The target is a flavodoxin domain-containing protein from Eubacteriales.

Target sequence: MEKTLVIYKSNTGFAEKYAKWLSEELNCDLLNYENRNTINWSDYEAVIYGGGIYAGSINGIDWLKSKLPELKNKKVVVYATGAMPADAPETKEAMEKNFTEAEAAQVKSFFLHSGLCYEKMAFKHKLMMKMFCKMLKTKNPQTYQILRLSFDHTSKEALKPLLAYINGNEQRG

Starting binder sequence: SLEEKIERLREAIKANEKDNDDPEKDKKAIKKLRKKAKAVLKEAKSTKSEKAEQKLMILFVIIN

Co-folded model of the target and the binder:
Amino acid sequence: MEKTLVIYKSNTGFAEKYAKWLSEELNCDLLNYENRNTINWSDYEAVIYGGGIYAGSINGIDWLKSKLPELKNKKVVVYATGAMPADAPETKEAMEKNFTEAEAAQVKSFFLHSGLCYEKMAFKHKLMMKMFCKMLKTKNPQTYQILRLSFDHTSKEALKPLLAYINGNEQRG
Amino acid sequence: SLEEKIERLREAIKANEKDNDDPEKDKKAIKKLRKKAKAVLKEAKSTKSEKAEQKLMILFVIIN
């Protein structure tokens, strides 16, 4: 009996990786954002939306926001994946710029540290990252060293707070 | 200002997340994005604006 849906939008695979781990842990339905128009919301009591941070905000978040009126009586969770640590200023700002106050009252958000995968980037994004890294080499060498090569910091441990939130309110007697 | 150029670049990146259906439109969009990004990053390299640098970090460092 599936009561949770995980939806993900992933450019380079990190949000997808976490979504697959969540679906295994929760034994729930899993859906790629591309198939978002097939959803019957009445099938689910909880919805988890995962997106990579893209251009300073959670990718695909406007679509989720447009569905929030249909989700008022459901548990709604969002996670964002990003290459920099949770306490980085840029991470904090990207997490803060997605929701109005009313929307933020309806949604529980989590940040999941991930990585960079140049090998899976679209050409346009790879080109822009390489140009950015050239600037960083002189302006911010520490950040350059972090971003110059692909890395993967995904972890099942990062999911523990999200899983505790989902499972903490699912103990119904 | 550099901050305004960064915001316009951010908007252009968001508008062009998906490839265009028409390959020639897609090539033109990528070329335009590259020009905008190059101009912004070139100016950022020579500027002392901490606010502009923070905006660039937010835009590029967390492409995921």

All structures and effects described here were predicted by computation and judged at the interface, not measured.

The first round changed the binder's asparagine 64 to tryptophan. The asparagine had hydrogen-bonded to target Ile53, Thr81, Ser114 and Gly115. The variant underperformed the starting design in silico. Tryptophan packed against target Tyr54, Leu116, Met121, His125 and Met129, but the binder shifted and the original bonds disappeared, suggesting that this site suited a small polar group.

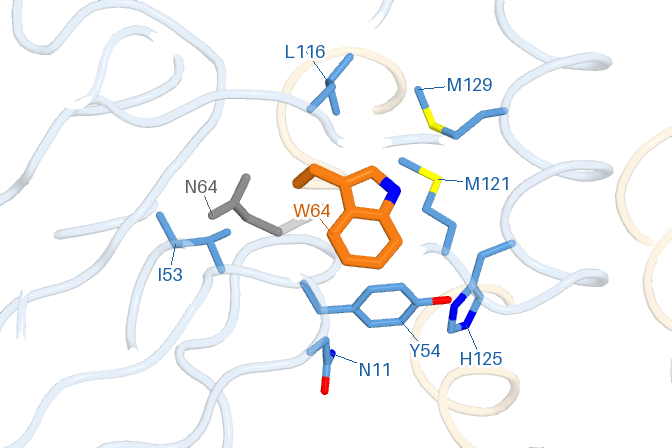
Asparagine 64 to tryptophan near target Tyr54, Leu116 and Met121, with the old side chain gray, the new one orange and target residues blue. The close-ups each come from a single predicted structure, whose polar contacts are dashed; the text counts only contacts that most of the models share.

Round two changed isoleucine 13 to arginine in the binder's first helix, where isoleucine had touched target Tyr54, Ala55 and Met128. The predicted effect was strongly negative. Arginine lost the Ala55 contact and a backbone hydrogen bond to Tyr54. A long, charged side chain probably fitted this nonpolar patch poorly.

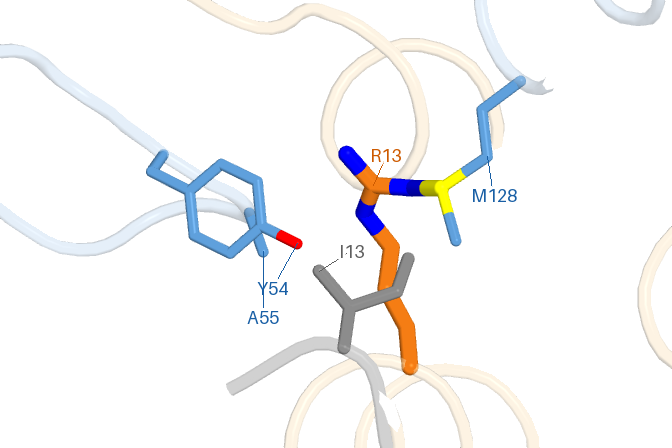
Isoleucine 13 to arginine beside target Tyr54, Ala55 and Met128.

Round three combined aspartate 19 to glutamate, leucine 56 to tryptophan and isoleucine 63 to tryptophan. Respectively, the old residues had formed a salt bridge with target Lys124, grazed Phe132 and Met135, and packed against Tyr54 and Met129. Together the replacements were expected to hurt badly. Both tryptophans added packing, while glutamate lost the bridge. Crowding or the missing charge pair could have been responsible.

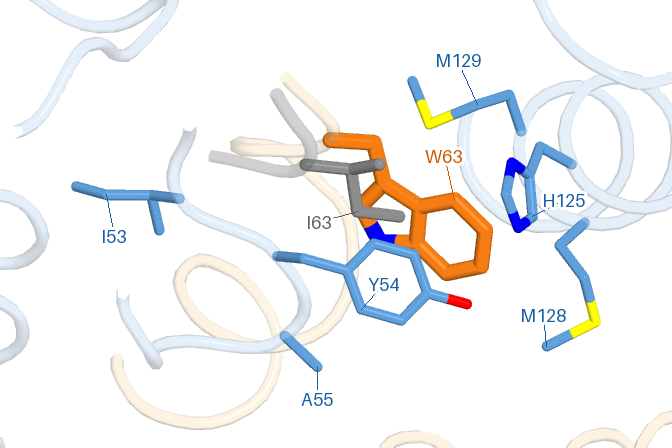
Isoleucine 63 to tryptophan near target Tyr54, His125, Met128 and Met129.

In round four, leucine 59 to phenylalanine altered a third-helix residue resting on target Ala55. This design fell far behind in silico. The ring only skimmed target Ala55, Gly56 and Lys97, apparently unable to settle where leucine had.

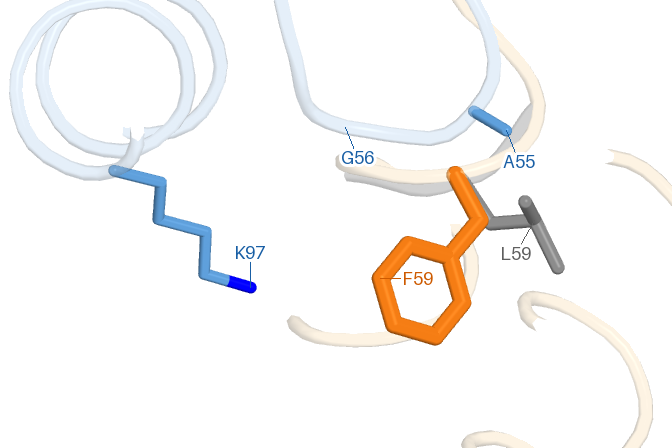
Leucine 59 to phenylalanine near target Ala55, Gly56 and Lys97.

Round five tried alanine 37 to threonine in the second helix, where alanine had scarcely reached target Met128 and Met131. The predicted effect was positive, and the variant became the current lead. Threonine packed against Met131, its slightly larger, branched side chain plausibly filling a gap.

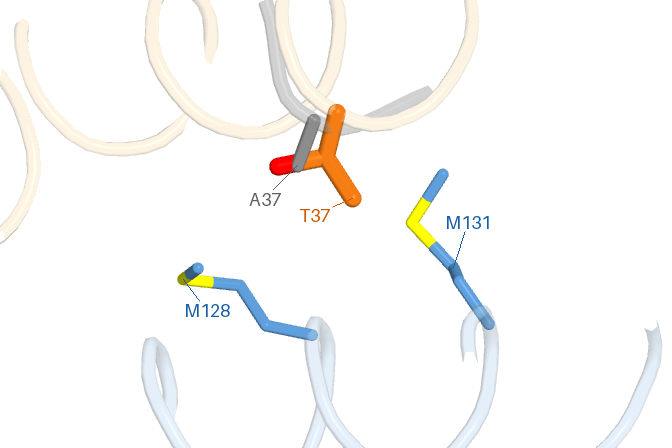
Alanine 37 to threonine beside target Met128 and Met131.

Round six changed arginine 34 to methionine. Arginine had lain against target Leu127 and Met131. The variant underperformed the current lead in silico. Methionine touched target Met128, Met131 and Phe132, but left Leu127, and binder Asp19 lost its salt bridge. Rearrangement elsewhere may have outweighed the hydrophobic match.

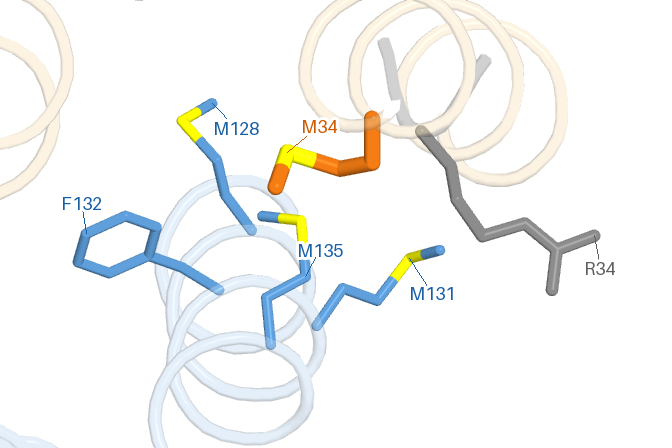
Arginine 34 to methionine near target Met128, Met131 and Phe132, with the old binder overlaid on the new pose.

In round seven, isoleucine 62 to glycine removed a side chain from the binder's tail that had only brushed target Ile53, Ala55 and Leu116. The replacement was expected to help and was carried forward. Glycine formed a backbone hydrogen bond with Ala55, probably because its small size and flexibility let the chains approach.

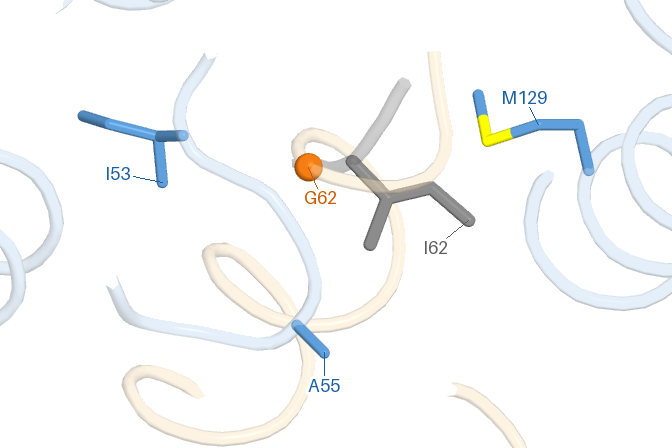
Isoleucine 62 to glycine beside target Ile53 and Ala55.

Round eight tested isoleucine 63 to phenylalanine. In the current lead, isoleucine contacted target His125, Met128 and Met129. The predicted effect was neutral, so isoleucine stayed. The ring added target Tyr54 to those partners but lost a backbone hydrogen bond to His125, perhaps an even trade.

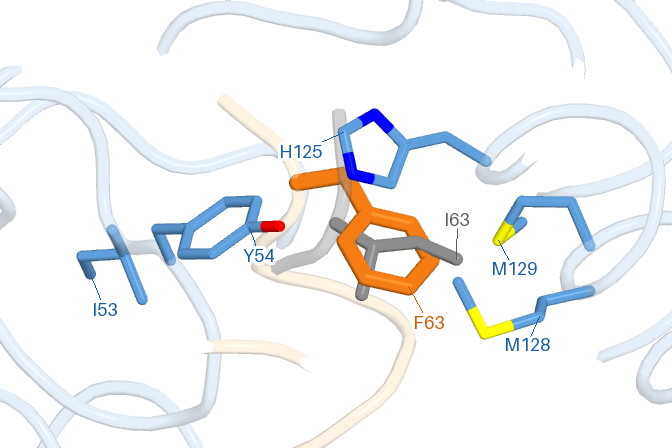
Isoleucine 63 to phenylalanine among target Tyr54, His125, Met128 and Met129.

Round nine reversed a charge with glutamate 17 to lysine. Glutamate had paired with target Lys9, hydrogen-bonded to Asn11 and Asn59, and touched Tyr54. The reversal was expected to hurt. Lysine kept only Tyr54 and Asn59, and the lost attraction to Lys9 was the likely cost.

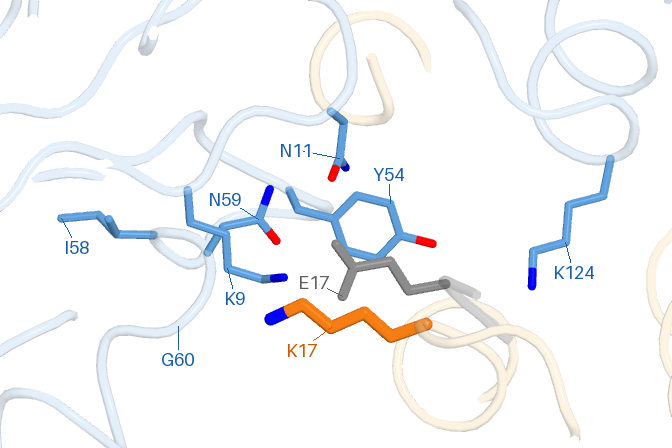
Glutamate 17 to lysine near target Lys9, Asn11, Tyr54 and Asn59.

Round ten changed lysine 14 to leucine, at a position in faint contact with target Tyr54, Ala55 and Ser57. The predicted effect was negative. Leucine packed against Tyr54 and Ala55, but binder Ile13 lost its backbone bond and Glu17 its salt bridge. The new packing seemed to come at its neighbors' expense.

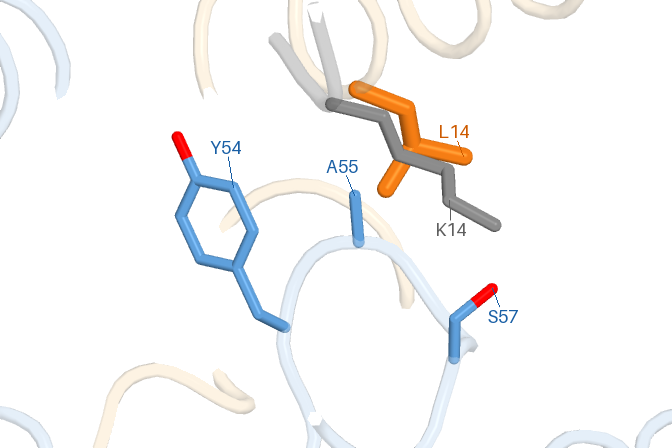
Lysine 14 to leucine beside target Tyr54, Ala55 and Ser57.

Round eleven joined methionine 57 to arginine, isoleucine 58 to histidine and asparagine 64 to threonine. Methionine had touched target Glu90, Phe132 and Thr143, and isoleucine Gly56 and Glu90, while asparagine now hydrogen-bonded to Thr12, Gly115 and Cys117. The combination underperformed in silico. Arginine gained a salt bridge to Glu90 and histidine a hydrogen bond to Gly56, but threonine merely touched target Leu116. Losing the tail's bonds may have mattered, though no replacement was tested separately.

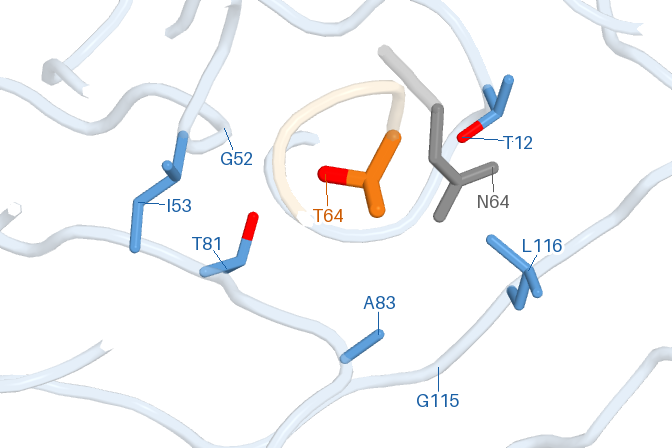
Asparagine 64 to threonine near target Thr12, Gly115 and Leu116.

Round twelve brought asparagine 16 to leucine, leucine 33 to phenylalanine and lysine 55 to glutamate. The original residues had made a backbone bond to target Lys124, packing against Met128 and a salt bridge with Glu93, respectively. The predicted effect was sharply negative. Both hydrophobic replacements gained packing, but the new glutamate faced the like charge of Glu93, and binder Glu17 lost its bridge. Repulsion was one possible contributor.

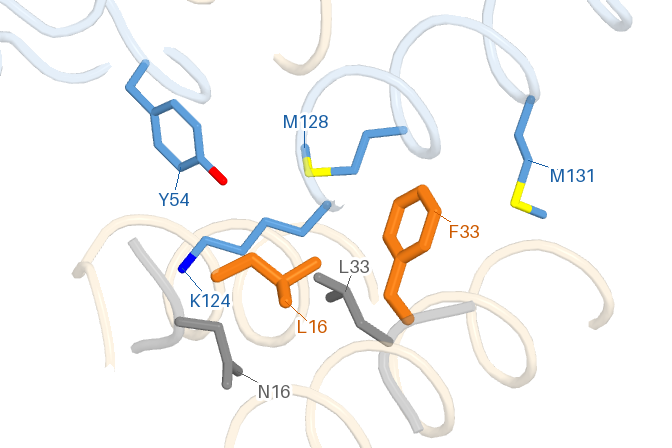
Asparagine 16 to leucine and leucine 33 to phenylalanine near target Lys124, Met128 and Met131.

Round thirteen made the single replacement leucine 56 to phenylalanine, where leucine had just reached target Phe132. It underperformed by a wide margin in silico. The ring packed against target Phe132 and Met135, while distant polar contacts from binder Glu17 and Asp19 were lost. The local contacts did not explain the drop.

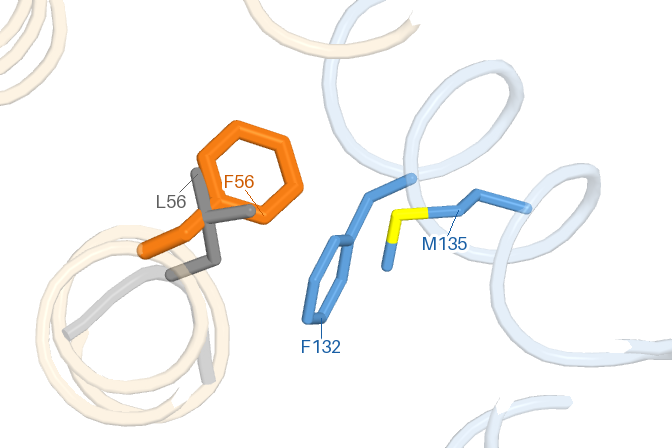
Leucine 56 to phenylalanine beside target Phe132 and Met135.

Round fourteen combined aspartate 26 to glutamate, valine 61 to asparagine and isoleucine 63 to phenylalanine. Aspartate had no lasting partner, valine had touched target Ala83, Met84 and Leu147, and isoleucine His125, Met128 and Met129. This design outperformed the current lead in silico and succeeded it. The longer glutamate reached target Lys124, asparagine hydrogen-bonded to the backbone of Ala83 and Met84, and phenylalanine again added Tyr54. Since phenylalanine alone had been neutral, the new polar contacts probably contributed, although their shares were unknown.

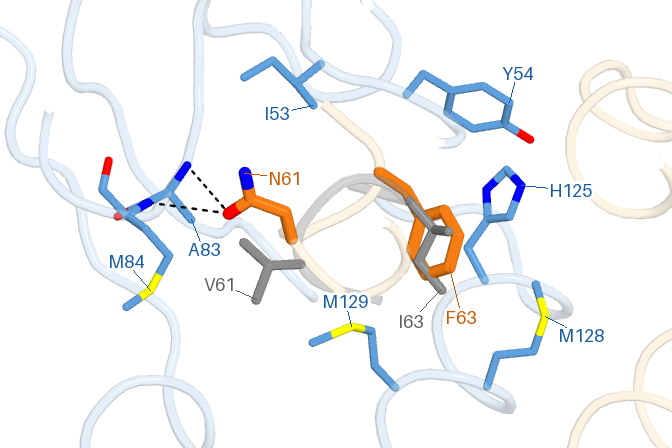
Isoleucine 63 to phenylalanine and valine 61 to asparagine near target Tyr54, Ala83, Met84 and Met129.

Round fifteen introduced isoleucine 13 to tryptophan, alanine 44 to tryptophan and phenylalanine 60 to tryptophan. Isoleucine had touched target Tyr54 and Met128, alanine's backbone had bonded to Lys139, and phenylalanine had covered Met128, Met129 and Phe132. The set was expected to hurt considerably. All three rings found partners, yet binder Leu33 and Ile30 lost some of theirs. The combined bulk may have disturbed the fit.

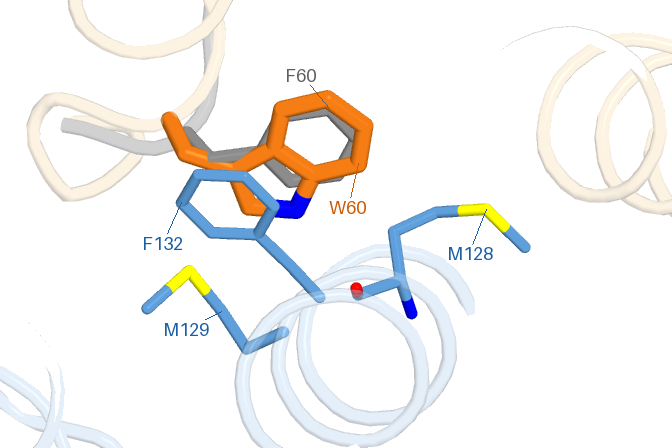
Phenylalanine 60 to tryptophan against target Met128, Met129 and Phe132.

Round sixteen paired aspartate 19 to glutamate with glutamine 54 to histidine and leucine 56 to phenylalanine. Aspartate had bridged to target Lys124, glutamine had hydrogen-bonded to Pro89 and Glu93, and leucine had grazed Phe132. Predicted performance was essentially unchanged, and the current lead remained. Those polar bonds vanished, while phenylalanine packed against target Phe132 and Met135. Its earlier penalty evidently depended on the surrounding sequence.

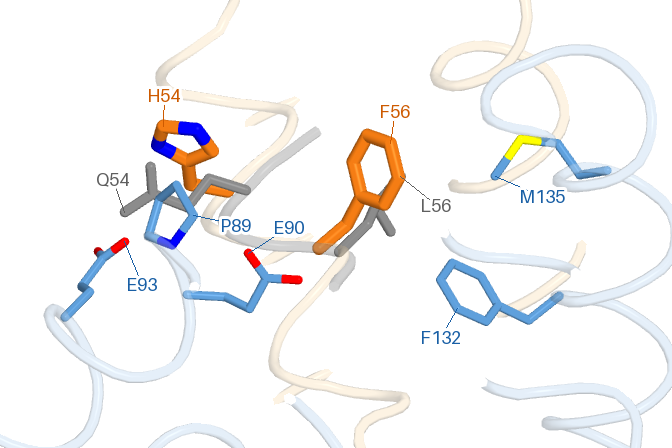
Glutamine 54 to histidine and leucine 56 to phenylalanine near target Pro89, Glu93, Phe132 and Met135.

Round seventeen changed phenylalanine 63 to glutamine, removing a ring that touched target Tyr54, His125, Met128 and Met129. The predicted effect was negative. Glutamine retained only Tyr54, suggesting that this methionine-rich patch preferred a hydrophobic partner.

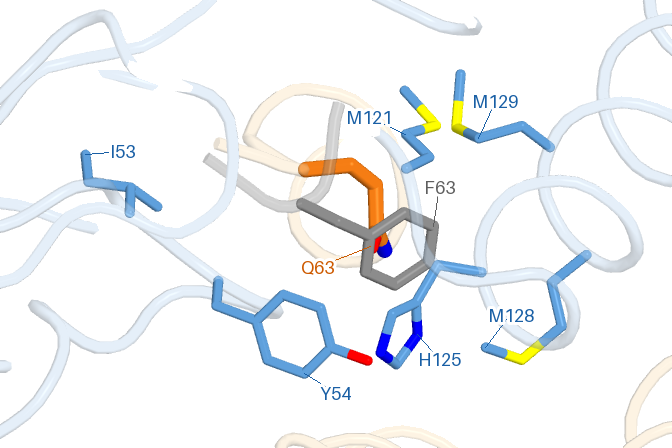
Phenylalanine 63 to glutamine near target Tyr54, His125, Met128 and Met129.

Round eighteen tried serine 46 to glutamate, where serine had hardly touched target Lys139. It made little difference in silico and was not kept. Glutamate remained equally peripheral and formed no salt bridge.

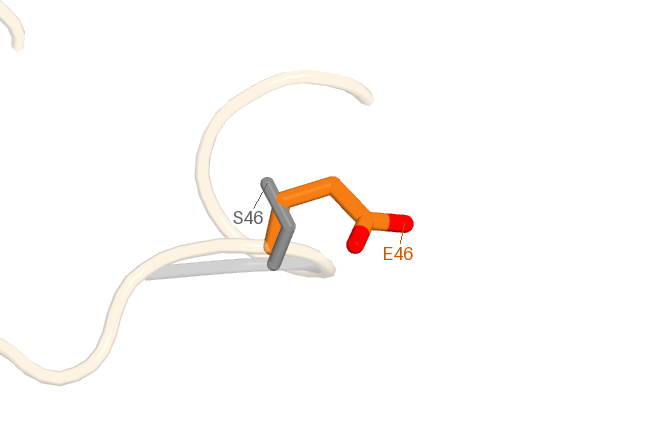
Serine 46 to glutamate, with no target residue close enough to draw.

The best design was therefore that of round fourteen, carrying Glu26, Thr37, Asn61, Gly62 and Phe63. It far outperformed the start in silico, with a confidently predicted interface.

Final binder sequence: SLEEKIERLREAIKANEKDNDDPEKEKKAIKKLRKKTKAVLKEAKSTKSEKAEQKLMILFNGFN

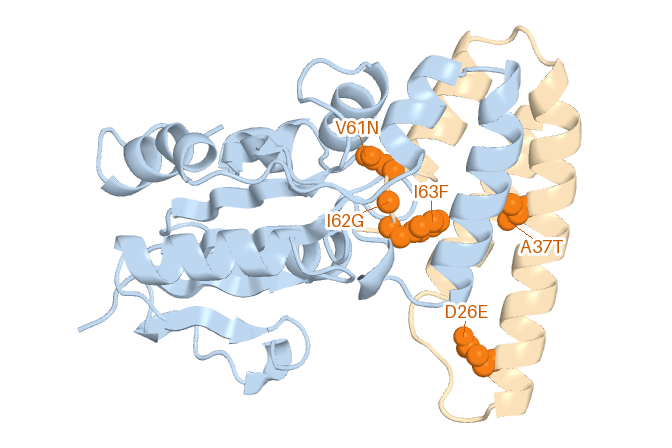
The final complex, with the target pale blue, the binder pale orange and side chains differing from the start as orange spheres.

The predictions favored moderately sized hydrophobic groups against the target's Tyr54–Ala55 loop and its methionine-rich helix around Met128–Phe132. Binder Ile13, Leu59, Leu41, Phe60 and phenylalanine or isoleucine at 63 supplied these, supported by a small branched residue at 37. In the binder's tail, they favored glycine at 62 and asparagine at 64, with Asn61 bonding to the target backbone as part of a successful combination. An acidic residue at binder position 17 suited target Lys9, and the best design also placed Asp19 and Glu26 against target Lys124 and Glu53 against target Lys139. The predictions argued against positive charge at binder positions 13 and 17, a polar residue at 63, a ring at 59 or 64, and extra hydrophobic packing gained at the cost of established hydrogen bonds and salt bridges.